# Fitting a minibinder to a strand of RNA pyrophosphohydrolase

A phenylalanine sits at the centre of this site on RNA pyrophosphohydrolase. Its ring projects from a strand near the start of the chain, with a proline-rich loop leading into it and arginines nearby. The starting design, a 64-residue minibinder, meets this surface with two helices.

Target sequence: MEPELPRDLPLFERRAVRLVVLDATDRVLLFHTRDPDHPVLGTWWELPGGGLDPGETYLEAAVRELREETGIVVAPAQVGAPTWRRRASFRHRQRRHLQDEVVVPVRLPGPGPDVDEAHRLDYEVEDYFGFRWWPVAEVVADRPRCYPGRLPELLPAFLAGEEIDEPFELWS

Starting binder sequence: GFEIDEEVREYIEDLIEYEGDLEETIDQALRNYRRLGISPEDEERLVAFVREEFARWEAERAAR

The binder's first helix gathers around that ring, the target's Phe12, while the second runs along the target from Leu5 to Glu13. Every structure and binding effect here comes from a model, and none is an experimental measurement. Each variant makes one substitution in the binder and is compared with the baseline, the best design up to that point.

1. The first substitution is Gln28 to Met, in the second helix. The glutamine rests against target Glu13 and hydrogen bonds to its backbone. Predicted affinity falls sharply, and the model finds no reliable way to dock the variant. Methionine has similar reach but no amide, so it probably leaves a backbone group on the target strand without a partner.

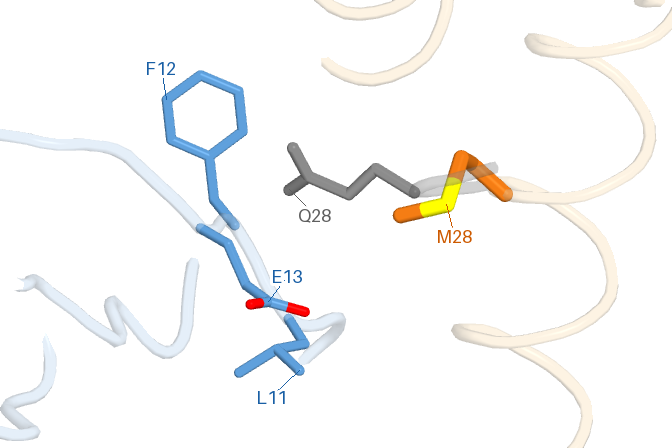
Gln28 to Met beside target Leu11, Phe12 and Glu13, with the old side chain in gray, the new one in orange and the target's residues in blue. These views use one predicted model apiece and draw its polar contacts as dashes; a bond that most other predictions lack is treated as absent in the text.

2. Tyr11, in the first helix, becomes Arg. The tyrosine lies against target Pro10, Phe12 and Arg95 and hydrogen bonds to the backbone of target Leu11. This is expected to hurt badly, and no convincing complex emerges. A flexible, charged chain is likely a poor replacement for a flat ring here, especially with the target's positive Arg95 alongside.

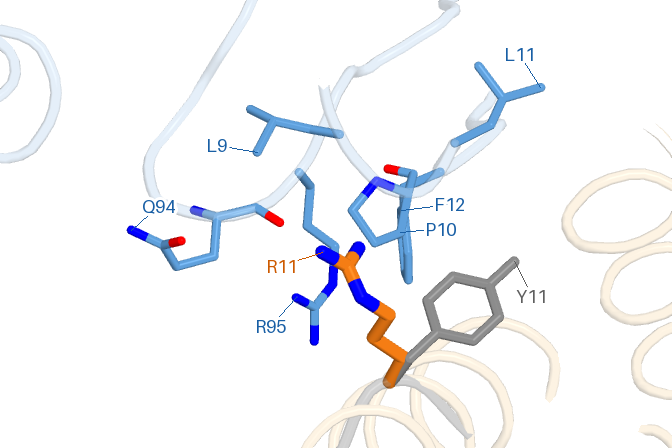
Tyr11 to Arg, overlaid on the earlier pose, near target Pro10, Leu11, Phe12 and Arg95.

3. Next is Leu36 to Met, at a second-helix position with no consistent target contact. The change is predicted to strengthen binding, and Met36 joins the baseline. It just grazes target Leu9 and Pro10. The longer, unbranched chain may reach a nonpolar patch that leucine misses, though so light a contact is only a partial explanation.

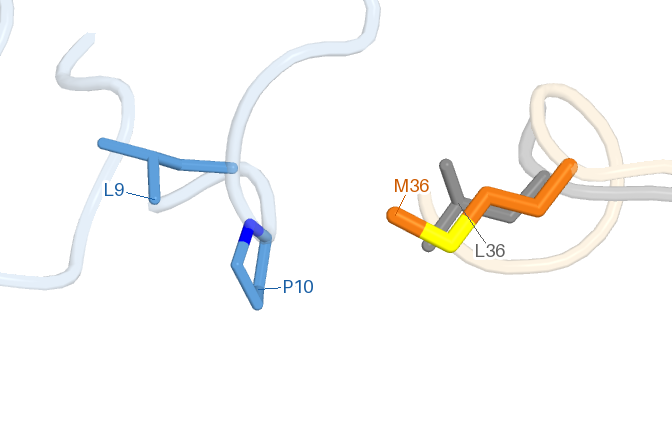
Leu36 to Met, with target Leu9 and Pro10.

4. Arg35 to His alters the residue facing the target's opening loop. The arginine hydrogen bonds to the backbone of target Pro6 and leans on target Leu11, while its own backbone bonds to target Arg7. By the model, the variant is far less likely to bind, and its placement is uncertain. Histidine probably cannot reproduce arginine's long reach and multiple hydrogen bond donors.

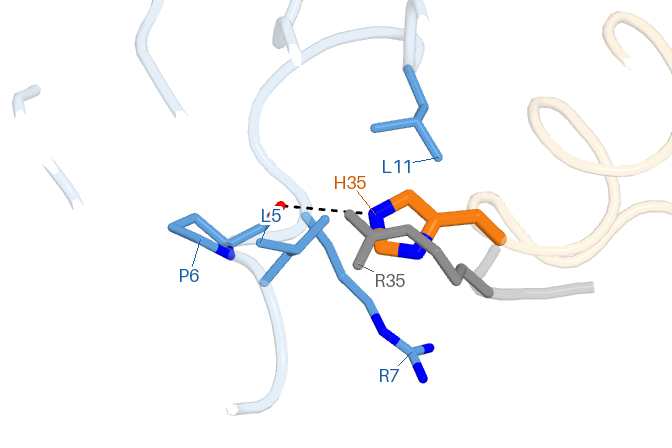
Arg35 to His, with target Leu5, Pro6, Arg7 and Leu11.

5. Glu17, a first-helix residue that only brushes target Pro54, is replaced by Gly. Predicted affinity is essentially unchanged, so the baseline keeps Glu17. Glycine makes no lasting contact with the target, which suggests that this side chain contributes little to the interface.

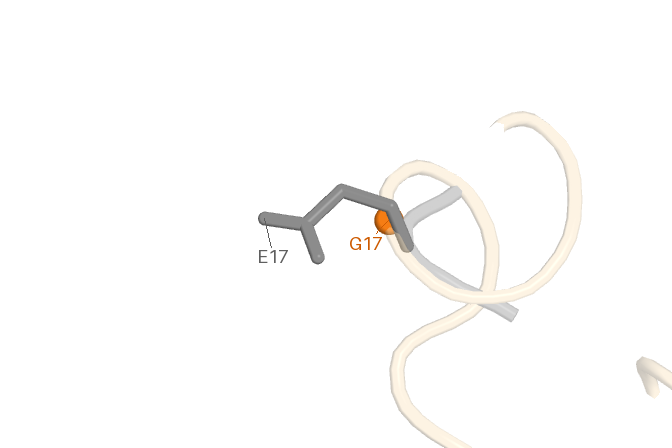
Glu17 to Gly, with no target residue close enough to draw.

6. In the second helix, Arg31 forms a salt bridge with target Glu13, and this variant turns it into Leu. The substitution is predicted to weaken binding greatly, leaving no dependable pose. Leucine can neither balance the glutamate's charge nor hydrogen bond to it, so the lost pairing is the likely cause.

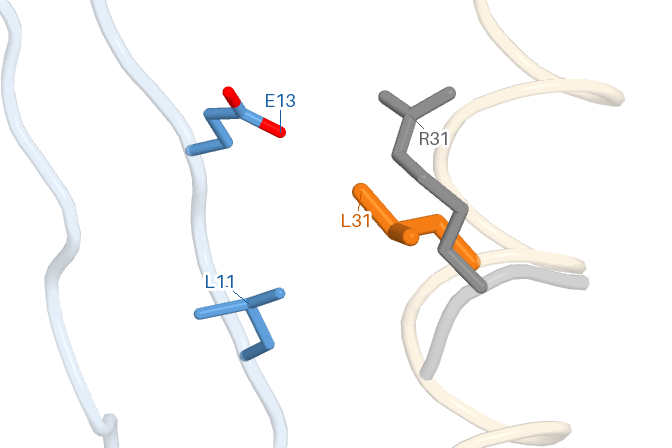
Arg31 to Leu, with target Leu11 and Glu13.

7. Tyr11 now goes to Leu. In the current baseline its ring touches target Pro10, Leu11 and Arg95, and it still hydrogen bonds to the backbone of that leucine. Predicted affinity drops steeply, and the model cannot settle on a complex. Being nonpolar is apparently not enough: the position seems to need the breadth of an aromatic ring.

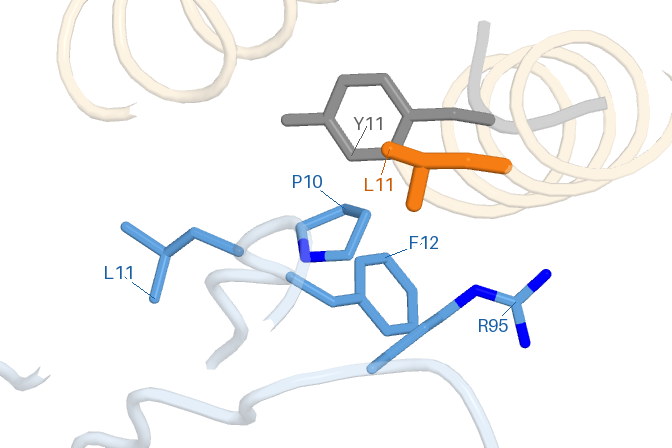
Tyr11 to Leu, with target Pro10, Leu11, Phe12 and Arg95.

8. Arg35 to Gly removes the side chain that reaches the backbone of target Pro6 and lies on target Leu11. The model rates binding as much less likely and offers no trustworthy pose. Glycine could in principle keep the backbone bond to target Arg7, so this result, like the histidine one, points to the arginine side chain itself.

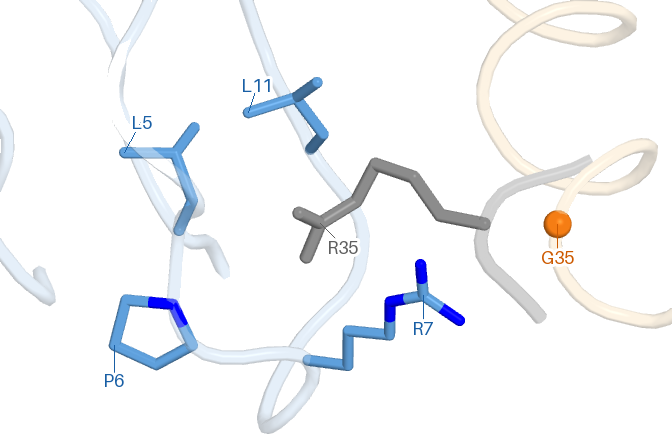
Arg35 to Gly, with target Leu5, Pro6, Arg7 and Leu11.

9. Asn32, in the second helix, changes to Ile. The asparagine sits against target Pro10 and Leu11 and hydrogen bonds to the leucine's backbone. A large fall in predicted affinity follows, with no well-defined docking. Isoleucine branches right beside the main chain and may crowd the target strand, while offering no side-chain hydrogen bond in return.

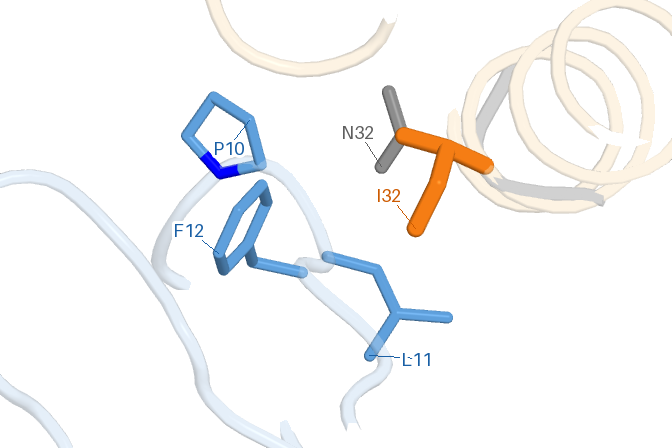
Asn32 to Ile, overlaid on the earlier pose, near target Pro10, Leu11 and Phe12.

10. The same Asn32, with its contacts to target Pro10 and Leu11, changes to Gly. Predicted affinity rises, and Gly32 is carried forward. The binder's own backbone now hydrogen bonds to the backbone of target Leu11. In the first helix, Glu7 picks up target Gln94, Tyr11 meets target Phe12 and Asp14 settles against target Arg95, although Tyr18 loses touch with target Phe12. Removing the side chain plausibly lets the helix sit closer to the strand, which would also explain the trouble with isoleucine.

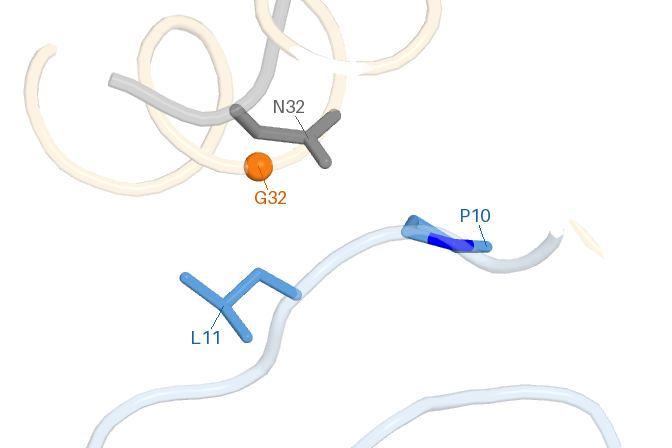
Asn32 to Gly, with target Pro10 and Leu11.

11. Glu7 to Asp shortens the first-helix residue that rests on target Gln94. This is expected to help, and the baseline takes Asp7. The aspartate keeps the same contact and charge, while binder Tyr18 gains a contact with target Leu52. A small adjustment in how the helix sits may be responsible, but the local contacts do not explain the gain.

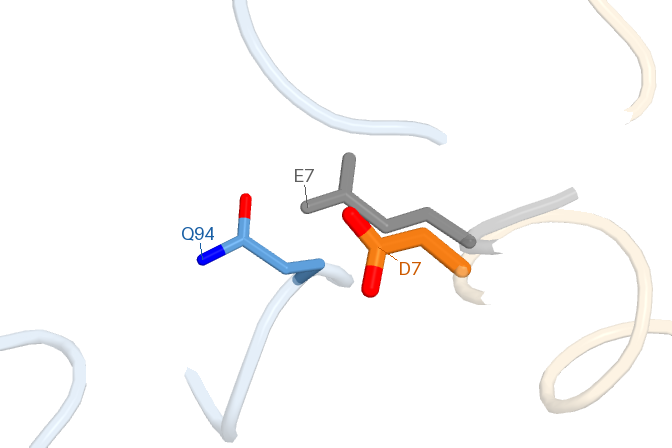
Glu7 to Asp, with target Gln94.

12. Tyr11 to Phe takes the hydroxyl off a ring that touches target Pro10, Phe12 and Arg95, at a residue that hydrogen bonds to the backbone of target Leu11. The model finds this variant more likely to bind, and it becomes the baseline. The hydrogen bond disappears, but Phe11 keeps the packing and extends it to target Leu11, and binder Tyr18 returns to target Phe12. Read alongside the arginine and leucine variants, this suggests that the ring is what matters.

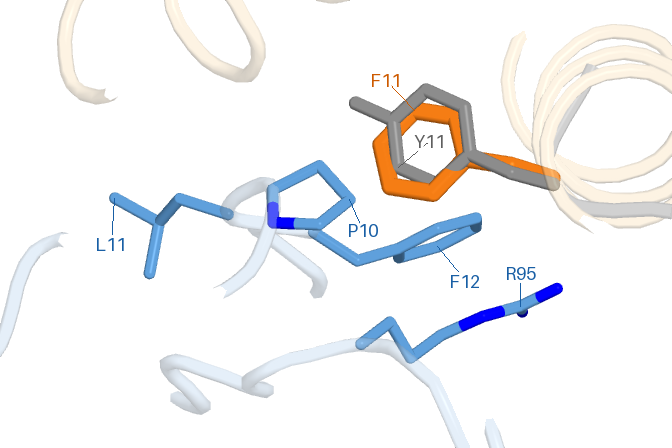
Tyr11 to Phe, with target Pro10, Leu11, Phe12 and Arg95.

13. Arg35 becomes Trp. At this stage the arginine hydrogen bonds to the backbones of target Leu5 and Pro6 and rests on target Leu11, close to the like charge of target Arg7. Predicted binding is much weaker. Tryptophan packs against all of these residues and bonds to target Pro6 and Arg7, but loses the bond to Leu5. Binder Gln28 gains target Phe12, yet the first helix gives up the Glu10 bond to target Arg95, the Phe11 contact with target Leu11 and the Asp14 contact with target Phe12. The bulky ring may win local packing at the expense of the overall fit.

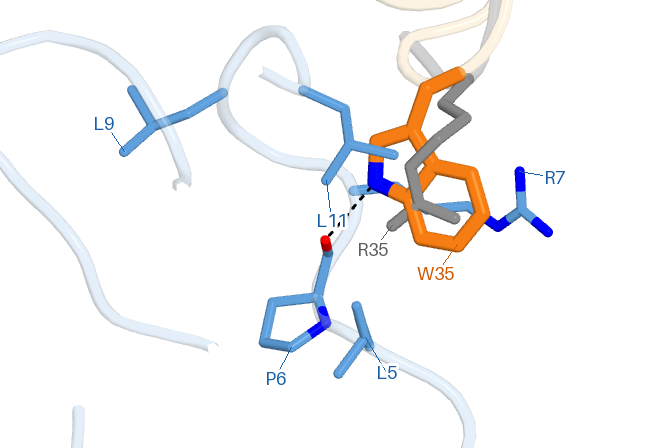
Arg35 to Trp, with target Leu5, Pro6, Arg7, Leu9 and Leu11.

14. Tyr33 to His changes a second-helix ring that lies against target Pro10. It is expected to hurt considerably, and the model has no firm placement for the binder. Proline packs well on aromatic faces, and the smaller, more polar histidine probably covers it less effectively.

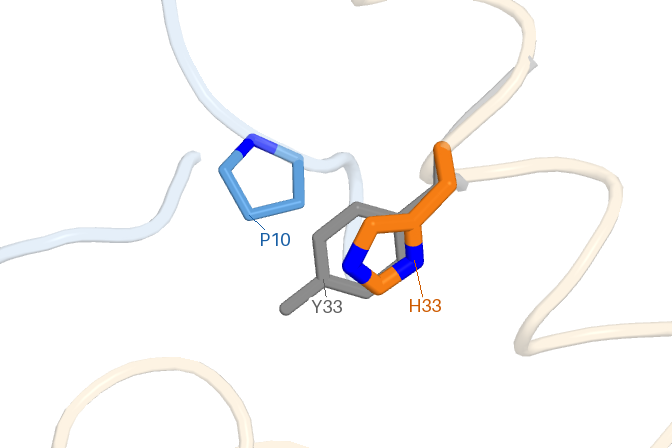
Tyr33 to His, overlaid on the earlier pose, near target Pro10.

15. Phe11, nestled among target Pro10, Leu11, Phe12 and Arg95, is swapped for Ile. Predicted affinity falls a long way, without a credible bound pose. As with leucine, a branched aliphatic chain seems unable to fill a space that suits a flat ring.

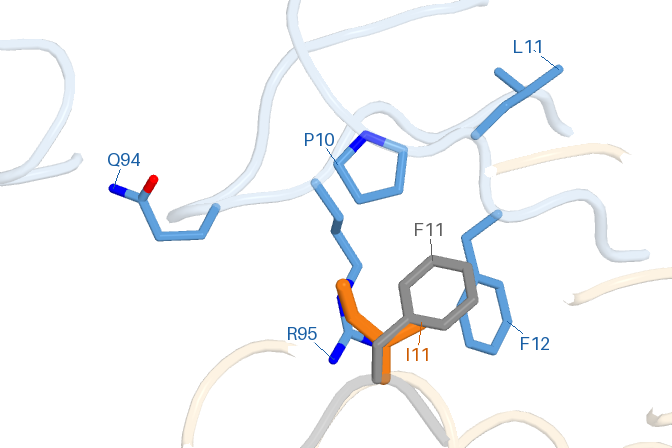
Phe11 to Ile, overlaid on the earlier pose, near target Pro10, Leu11, Phe12 and Arg95.

16. Asp7, which touches target Gln94, goes to Phe. The variant is much less likely to bind, by the model. The binder shifts, and Phe7 lands on target Pro36 and Asp37 instead. Binder Glu10 loses its bond to target Arg95, and Tyr18 comes off target Phe12. A large nonpolar ring appears ill suited to the polar spot that both acidic residues occupy.

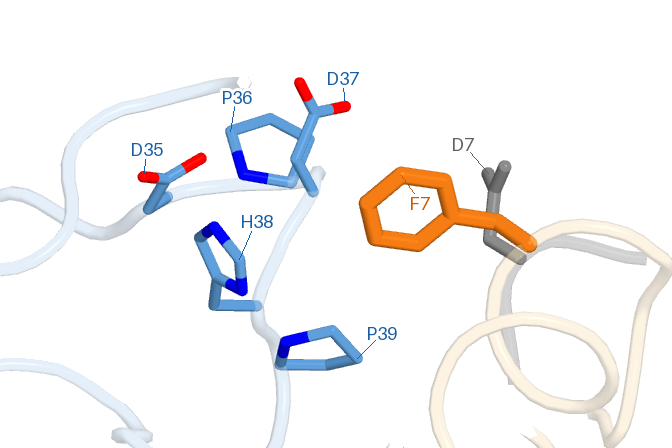
Asp7 to Phe, with the old binder overlaid on the new pose, near target Asp35, Pro36, Asp37, His38 and Pro39.

17. Tyr18 to Ile replaces a first-helix residue that spans target Phe12, Arg14 and Leu52 and hydrogen bonds to the backbone of target Arg15. The substitution is predicted to weaken binding substantially. Isoleucine retains only the contact with target Phe12, and binder Gln28 stops packing against target Glu13. Tyrosine's length and hydroxyl probably both count, though this variant cannot separate them.

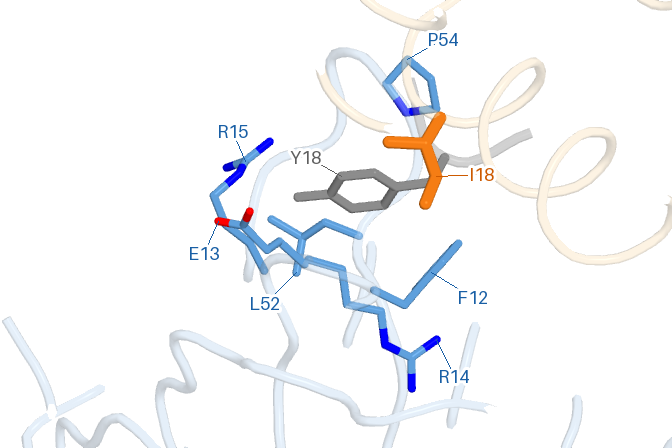
Tyr18 to Ile, with target Phe12, Arg14, Arg15 and Leu52.

18. Glu10, whose backbone hydrogen bonds to target Arg95 from the first helix, becomes Arg. Predicted affinity falls heavily. The new residue hardly reaches target Arg95, the bond is gone, and binder Tyr18 slips off target Phe12. Reversing the charge beside a target arginine likely pushes this part of the helix away.

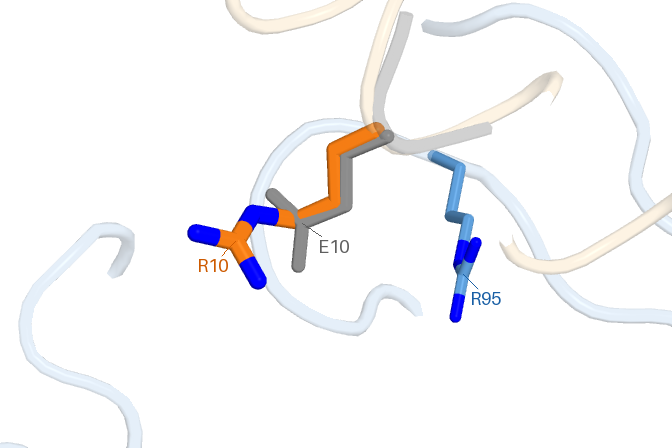
Glu10 to Arg, with target Arg95.

The best design is the one from variant 12, which combines Leu36 to Met, Asn32 to Gly, Glu7 to Asp and Tyr11 to Phe. Its predicted binding is far stronger than that of the start, and the model is confident in its interface, where Met36 now packs against target Leu9 and Pro10.

Final binder sequence: GFEIDEDVREFIEDLIEYEGDLEETIDQALRGYRRMGISPEDEERLVAFVREEFARWEAERAAR

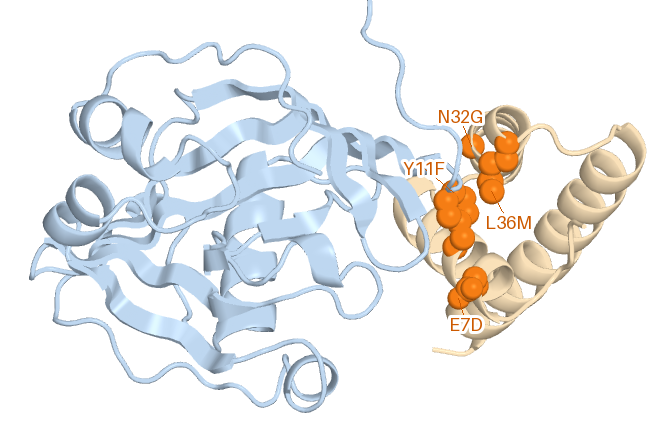
The whole final complex, with the target in pale blue, the binder in pale orange and the side chains that differ from the start as orange spheres.

On the first helix, the predictions favor aromatic rings flanking target Phe12: Phe at binder position 11 and Tyr at 18, where it also reaches the strand's backbone. Binder Asp14 and Leu15 touch the same ring, though neither is varied here. Near target Gln94 and Arg95 the model prefers acidic residues, with a short Asp at position 7, Glu at 10 and Asp14 supplying a salt bridge. Position 17 seems to matter little.

On the second helix, the predictions favor Gln28 and Arg31 to engage target Glu13, Gly32 for a backbone bond to target Leu11, Tyr33 and Met36 to cover target Pro10, and Arg35 to bond to the backbone of the opening loop. They argue against aliphatic or charged replacements for the ring at 11, Ile at 18 or 32, nonpolar residues at 28 and 31, a smaller polar ring at 33, a large ring at 7 and a positive charge at 10. At position 35, neither a smaller residue nor a bulkier one is predicted to stand in for arginine.